The target was a plasmid stabilization protein from Gammaproteobacteria.

Target sequence: MTYSLSIHREAKKDIKKLHPHIRNRIITALEQISENPRLYGSILLSGYTDLYRYRVGHHRIIYRINDDELEILVLDAKPRGEAYKKY

Starting nanobody, numbered sequentially along the chain: EVQLLESGGGLVQPGGSLRLSCAASGFTFDYHTMSWVRQAPGKGPEWVSGIEVLEGTTYYARSVEGRFTISRDNSKNTLYLQMNSLRAEDTAVYYCAKVRGLSVEIGPGTDYHRGQGTLVTVSS

A model of the two together, with the target as the first chain:
């Protein structure tokens, strides 16, 4: 069962500026997430019931799963070394 | 609920032009890859064109390349298909499609939502 992908404007911005090799890896990961949103390596963020992260190289994808609508909202794809507390 | 409403079809002579519109609602339009699919009488669905969500790159089936132009206006939640140099073979019901993945092309096994369609008839 495949979830519908929605790409938030912040995630589009993050992905557009990446070098092609990491951008391609992130696109591949997004397709894998859409097919299995809780795949191995996906981590539920503490304090949330529906917000997940997935590591790709030095970056991480943050996304929200809506099981009722079979939808995934990709929120951003930023470097994982930053201590960002938006979430 | 996803709603897609196609319009702009009609009867046109070969060599003529039409502009199709698709009004979208029930989802955040600019977050999604969008495509056009057509279905001629007695035939299966045929992918026509798509515009991918990340960079807005446009893609066309070989049968329409150079004649059709896909575009979108995210401020109006509207997808367009400008069809020029129409041929009898372009006669079909045209559907706006919200694709569930990142790929623009719709083939067997591709999951998508579509509207009711708009009929384009190219005849002398």
């Amino acid at each position: 069962m495949t979830y519908s992908l929605s790409i938030h404007r912040e995630a589009k911005k993050d992905i557009k500026k990446l070098h092609p090799h990491i951008r391609n890896r992130i696109i591949t990961a997004l397709e894998q997430i859409s097919e299995n949103p809780r795949l191995y390596g996906s981590i539920l963020l503490s304090g949330y019931t529906d917000l997940y992260r997935y590591r790709v190289g030095h970056h991480r994808i943050i996304y929200r799963i809506n099981d009722d609508e079979l939808e995934i909202l990709v929120l951003d794809a930023k470097p994982r070394g930053e201590a960002y507390k938006k979430y | 609920e996803v709603q897609l409403l196609e319009s702009g079809g009609g009867l046109v002579q070969p060599g003529g032009s039409l502009r199709l519109s698709c009004a979208a609602s029930g989802f955040t339009f600019d977050y999604h890859t969008m495509s056009w699919v057509r279905q001629a009488p007695g035939k299966g669905p045929e992918w026509v064109s798509g515009i991918e969500v990340l960079e807005g790159t446009t893609y066309y089936a070989r049968s329409v390349e150079g004649r059709f132009t896909i575009s979108r206006d995210n401020s109006k939640n509207t997808l367009y298909l400008q069809m020029n140099s129409l041929r009898a073979e372009d006669t079909a019901v045209y559907y706006c499609a919200k694709v569930r993945g990142l790929s623009v092309e719709i083939g067997p096994g591709t999951d998508y939502h579509r509207g009711q369609g708009t009929l384009v008839t190219v005849s002398s």

All structures and effects on binding described here were computed predictions, and none was measured.

## Round 1: L54M

L54M, in the binder's CDR2, was predicted to be harmful. It replaced a branched aliphatic side chain with a longer, more flexible one. Neither version could be placed reliably on the target, so no contacts explained the difference, and the starting design remained the parent sequence.

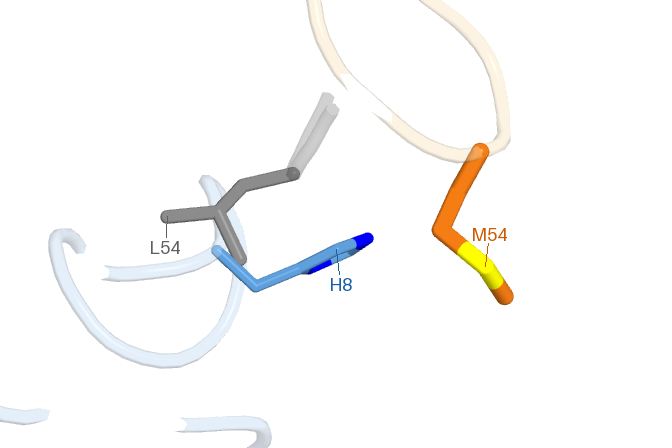
L54M near target His8, with the old binder laid onto the new pose, the old side chain in gray, the new one in orange and the target in blue. In every panel, a dashed line is a polar contact in that particular model; a bond that most other predictions lack is treated as absent in the text.

## Round 2: R100H

The CDR3 substitution R100H was predicted to be very helpful, and the variant became the parent sequence. With Arg100 the binder had no dependable placement. His100 rested against target Ser4 and shared a main-chain hydrogen bond with target Leu5, both in a strand. Since arginine has the same backbone, the gain probably arose because a compact, largely neutral ring fitted beside this strand better than a long, charged chain.

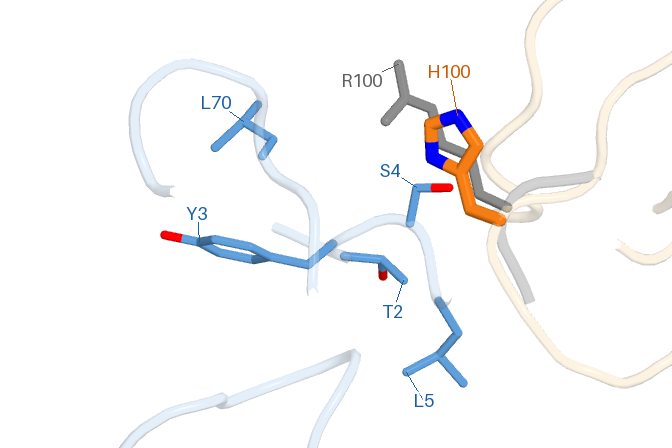
R100H beside target Thr2, Tyr3, Ser4 and Leu5.

## Round 3: Y31W

In CDR1, Y31W was predicted to be very harmful. Binder Tyr31 had lain against target Ser6, Ile7, His8 and Leu73, its backbone hydrogen-bonded to that of Ile7. With tryptophan the binding mode became uncertain, suggesting that the larger ring did not fit this site.

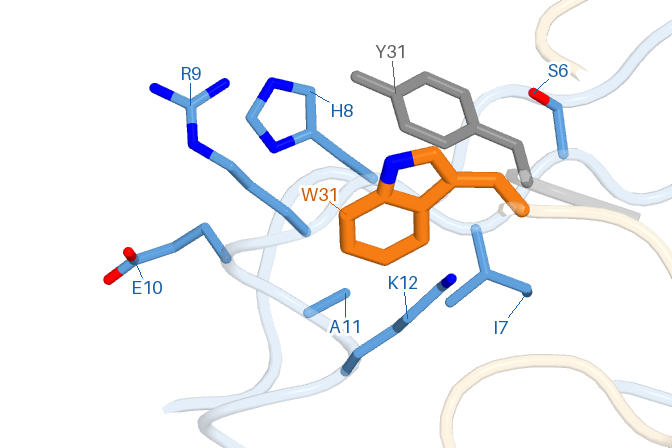
Y31W laid onto the parent's pose, with target Ser6 through Lys12.

## Round 4: V53K

V53K, in CDR2, was also predicted to do great harm. The binder's valine had made a nonpolar contact with target Ile7, whereas the lysine variant had no reliable placement. A long, charged side chain was probably a poor partner for that hydrocarbon surface.

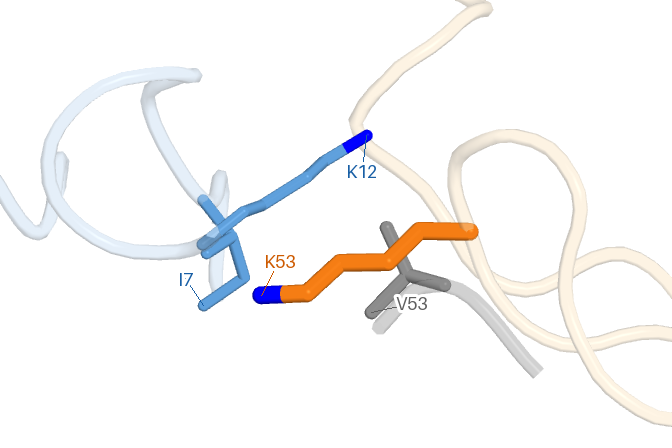
V53K laid onto the parent's pose, near target Ile7 and Lys12.

## Round 5: H32L

The prediction for H32L, in CDR1, was a strongly harmful effect. Binder His32 had touched target Ser6 and formed a hydrogen bond to the backbone of target Leu5. A leucine side chain cannot make such a bond, which may explain why no well-defined complex emerged.

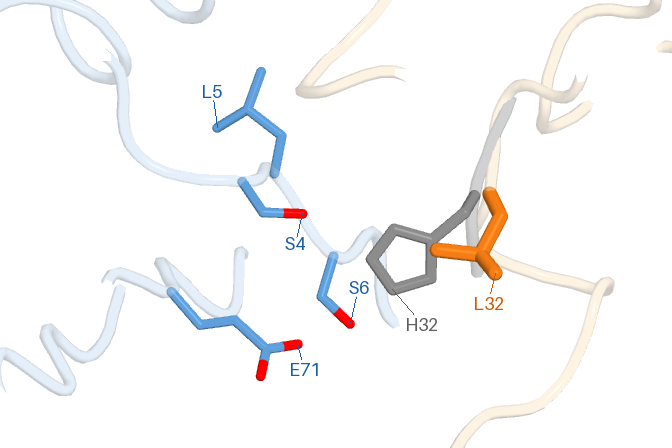
H32L laid onto the parent's pose, with target Ser4, Leu5, Ser6 and Glu71.

## Round 6: D111E

D111E lengthened an acidic CDR3 side chain by one methylene group and was predicted to be very harmful. Binder Asp111 had been hydrogen-bonded to Thr2 in a target loop, but the glutamate variant could not be positioned with confidence. As the charge was unchanged, the reach of the side chain or its effect on the shape of CDR3 was the likelier cause.

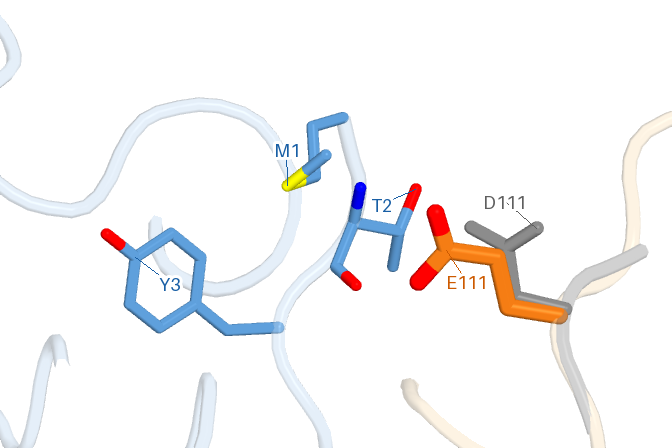
D111E laid onto the parent's pose, beside target Met1, Thr2 and Tyr3.

## Round 7: E55L

The CDR2 substitution E55L was predicted to be helpful and was carried forward. Binder Glu55 had leaned against target Lys16. Leucine kept that contact and also reached target Arg23, both in helices, while neighboring binder Leu54 gained a contact with target Ile7.

Lysine and arginine carry their charges on long hydrocarbon stems, and leucine may have suited those stems better than glutamate suited the charged tips. Basic target residues evidently did not require an acidic partner here.

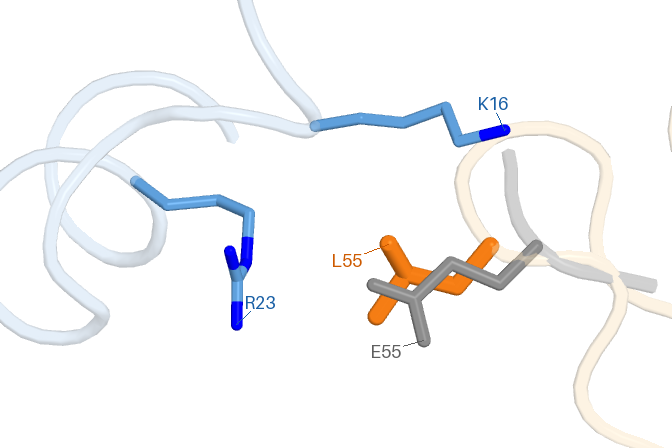
E55L with target Lys16 and Arg23.

## Round 8: L102K

A large harmful effect was predicted for L102K, in CDR3. Binder Leu102 had nestled among Leu5 and Ile7 of the target's strand and its helical residues Ile27 and Leu30. The lysine variant lacked a settled binding mode, plausibly because burying a charge in this hydrophobic patch would strip it of water with little compensation.

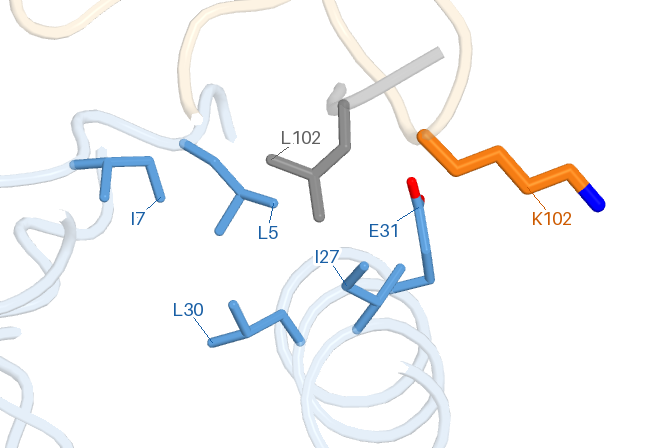
L102K laid onto the parent's pose, among target Leu5, Ile7, Ile27, Leu30 and Glu31.

## Round 9: Y31L

Y31L, in CDR1, was predicted to be severely harmful. In this parent sequence, Tyr31 made its earlier contacts along with a hydrogen bond to target His8. With leucine, the binder's position became uncertain. Hydrophobicity alone seemed unable to replace tyrosine's flat ring and hydroxyl group.

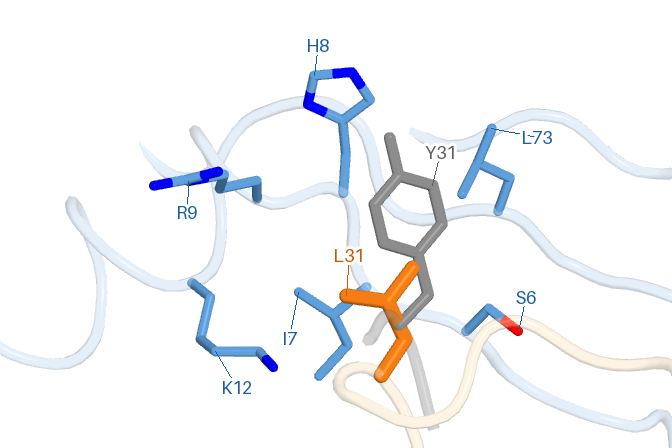
Y31L with target Ser6, Ile7, His8, Arg9 and Leu73.

## Round 10: L54W

Enlarging a CDR2 side chain through L54W was predicted to be very harmful. Binder Leu54 had contacted target Ile7, Ile15 and Ile27. Tryptophan retained these and extended to target Lys12 and Leu30, so lost contacts did not explain the result. The bulky ring may have crowded the site, touching more of the target while fitting it less well.

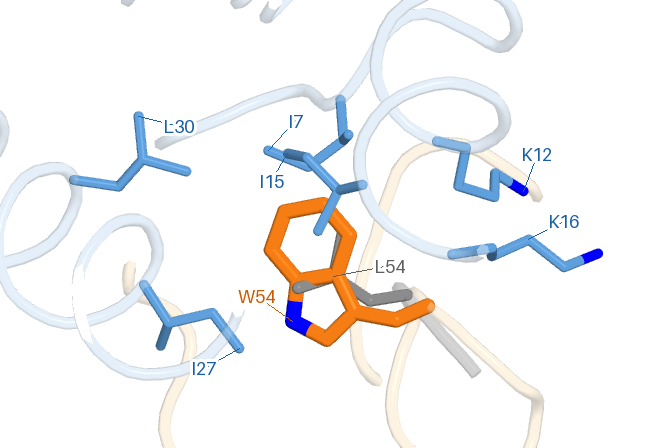
L54W among target Ile7, Lys12, Ile15, Ile27 and Leu30.

## Round 11: L54I

At the same position, L54I was predicted to be helpful, and it joined R100H and E55L in the parent sequence. Isoleucine stayed against the target's helical Ile15 and Ile27 but gave up leucine's contact with target Ile7. The contacts alone did not account for the gain. Given the results with methionine and tryptophan, a compact side chain branched close to the backbone may have matched this surface best.

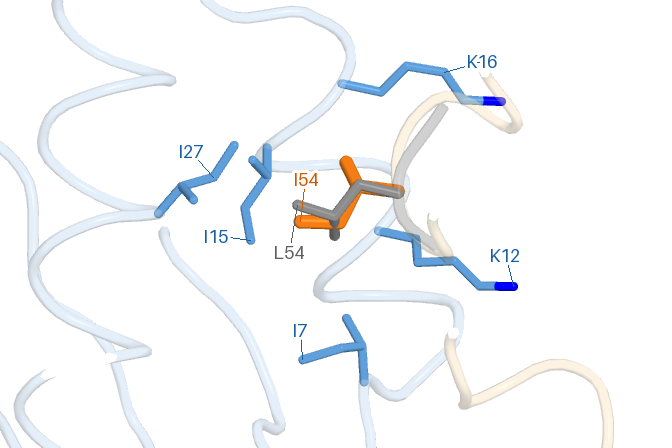
L54I near target Ile7, Ile15 and Ile27.

## Round 12: H100Y

H100Y, in CDR3, was predicted to be harmless but brought no advantage, so histidine stayed. Tyrosine preserved both the contact with target Ser4 and the main-chain hydrogen bond with target Leu5, although binder Lys98 lost its hydrogen bond to Ser4. Either ring apparently supported the backbone pairing.

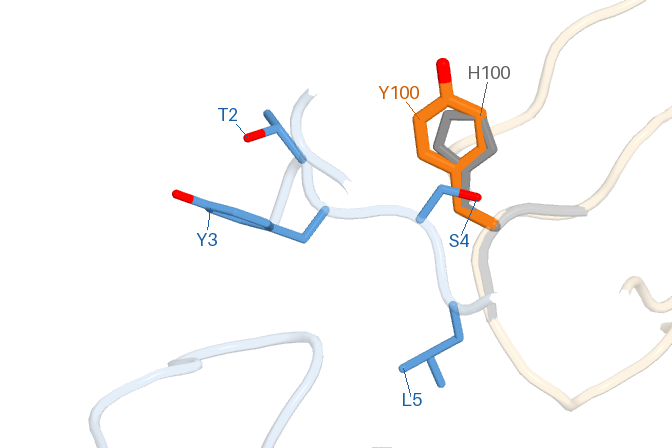
H100Y beside target Thr2, Tyr3, Ser4 and Leu5.

## Round 13: Y31L

Repeated in the parent sequence that now carried Ile54, Y31L was again predicted to be very harmful. This time the complex was well defined. Binder Leu31 still touched target Ser6, Ile7 and His8 and kept the backbone bond with Ile7, but it lacked tyrosine's contact with target Leu73 and its hydrogen bonds to target His8 and Arg9. Those interactions probably supplied much of tyrosine's value.

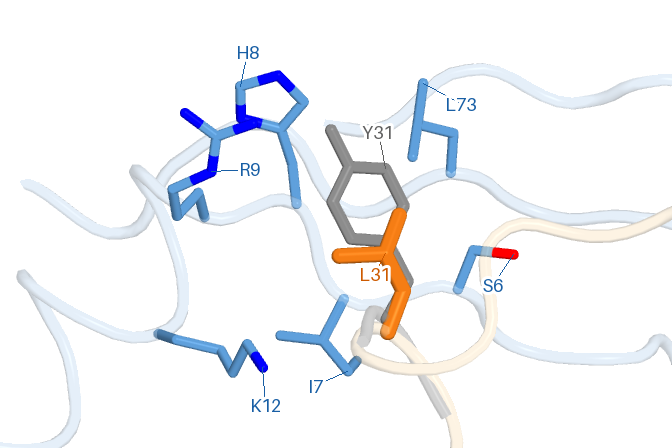
Y31L with target Ser6, Ile7, His8, Arg9, Lys12 and Leu73.

## Round 14: S103N

The CDR3 substitution S103N was predicted to be essentially neutral and was not retained. Binder Ser103 had made a backbone hydrogen bond to Glu31 in a target helix, whereas asparagine only grazed that residue. The bond therefore seemed to contribute little.

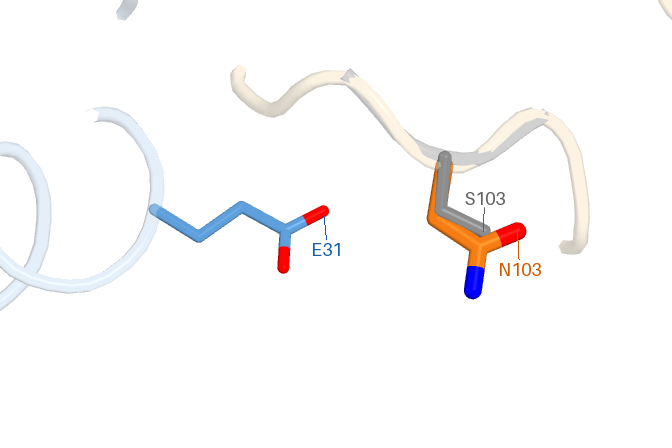
S103N next to target Glu31.

## Round 15: Y31V

Y31V was predicted to be highly harmful. The CDR1 tyrosine had spanned target Ser6 through Arg9 and reached Leu73, while the valine variant gave no trustworthy arrangement. Valine was presumably too short to cover this surface, and its side chain offered no hydrogen bonds.

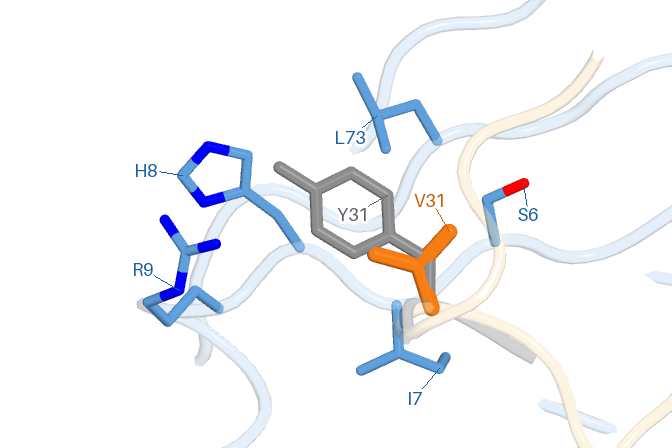
Y31V laid onto the parent's pose, with target Ser6 through Arg9 and Leu73.

## Round 16: H32Y

H32Y, in CDR1, was predicted to be harmful, leaving the parent sequence unchanged. Tyrosine still touched target Ser6 but lost histidine's hydrogen bonds to that residue and to the backbone of target Leu5. Elsewhere, binder Val53 parted from target Ile7, and hydrogen bonds disappeared between binder Lys98 and target Ser4 and between the backbone of binder Leu102 and target Glu31. The larger ring may have shifted the binder across the interface.

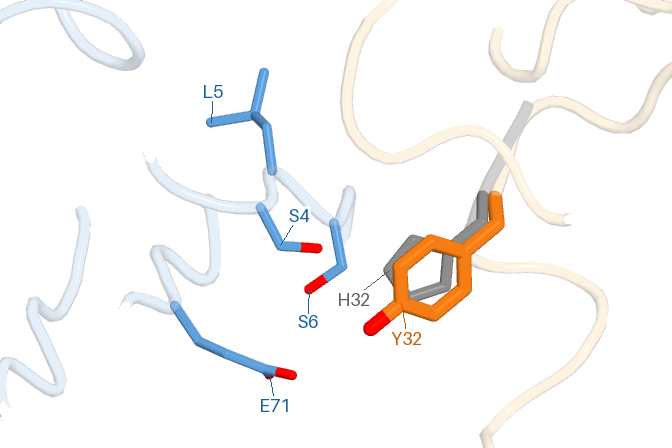
H32Y with target Ser4, Leu5, Ser6 and Glu71.

## What the predictions favored

The best design combined L54I, E55L and R100H. It ranked far above the start and had a confidently predicted interface.

Final sequence: EVQLLESGGGLVQPGGSLRLSCAASGFTFDYHTMSWVRQAPGKGPEWVSGIEVILGTTYYARSVEGRFTISRDNSKNTLYLQMNSLRAEDTAVYYCAKVHGLSVEIGPGTDYHRGQGTLVTVSS

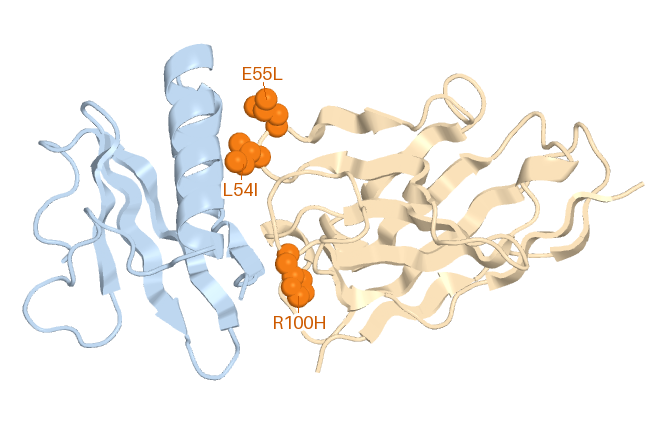
The whole final complex, with the target in pale blue, the binder in pale orange and the side chains changed by L54I, E55L and R100H as orange spheres.

Along the target's N-terminal strand, the predictions favored backbone pairing supported by rings of the right size. Binder position 31 called for tyrosine and position 32 for histidine, each adding hydrogen bonds, while position 100 accepted histidine or tyrosine in preference to arginine. Aspartate was favored over glutamate at binder position 111, although its bond to target Thr2 was not among the final contacts.

On the target's hydrophobic patch between strand and helices, the predictions favored branched aliphatic side chains: binder Val53, Ile54 and Leu102, with Leu55 alongside against target Lys16 and Arg23. Binder position 103 tolerated either serine or asparagine. The changes to avoid in the binder were a positive charge at 53 or 102, a bulky or more flexible side chain at 54, and replacements that sacrificed the fit and hydrogen bonds of Tyr31 and His32.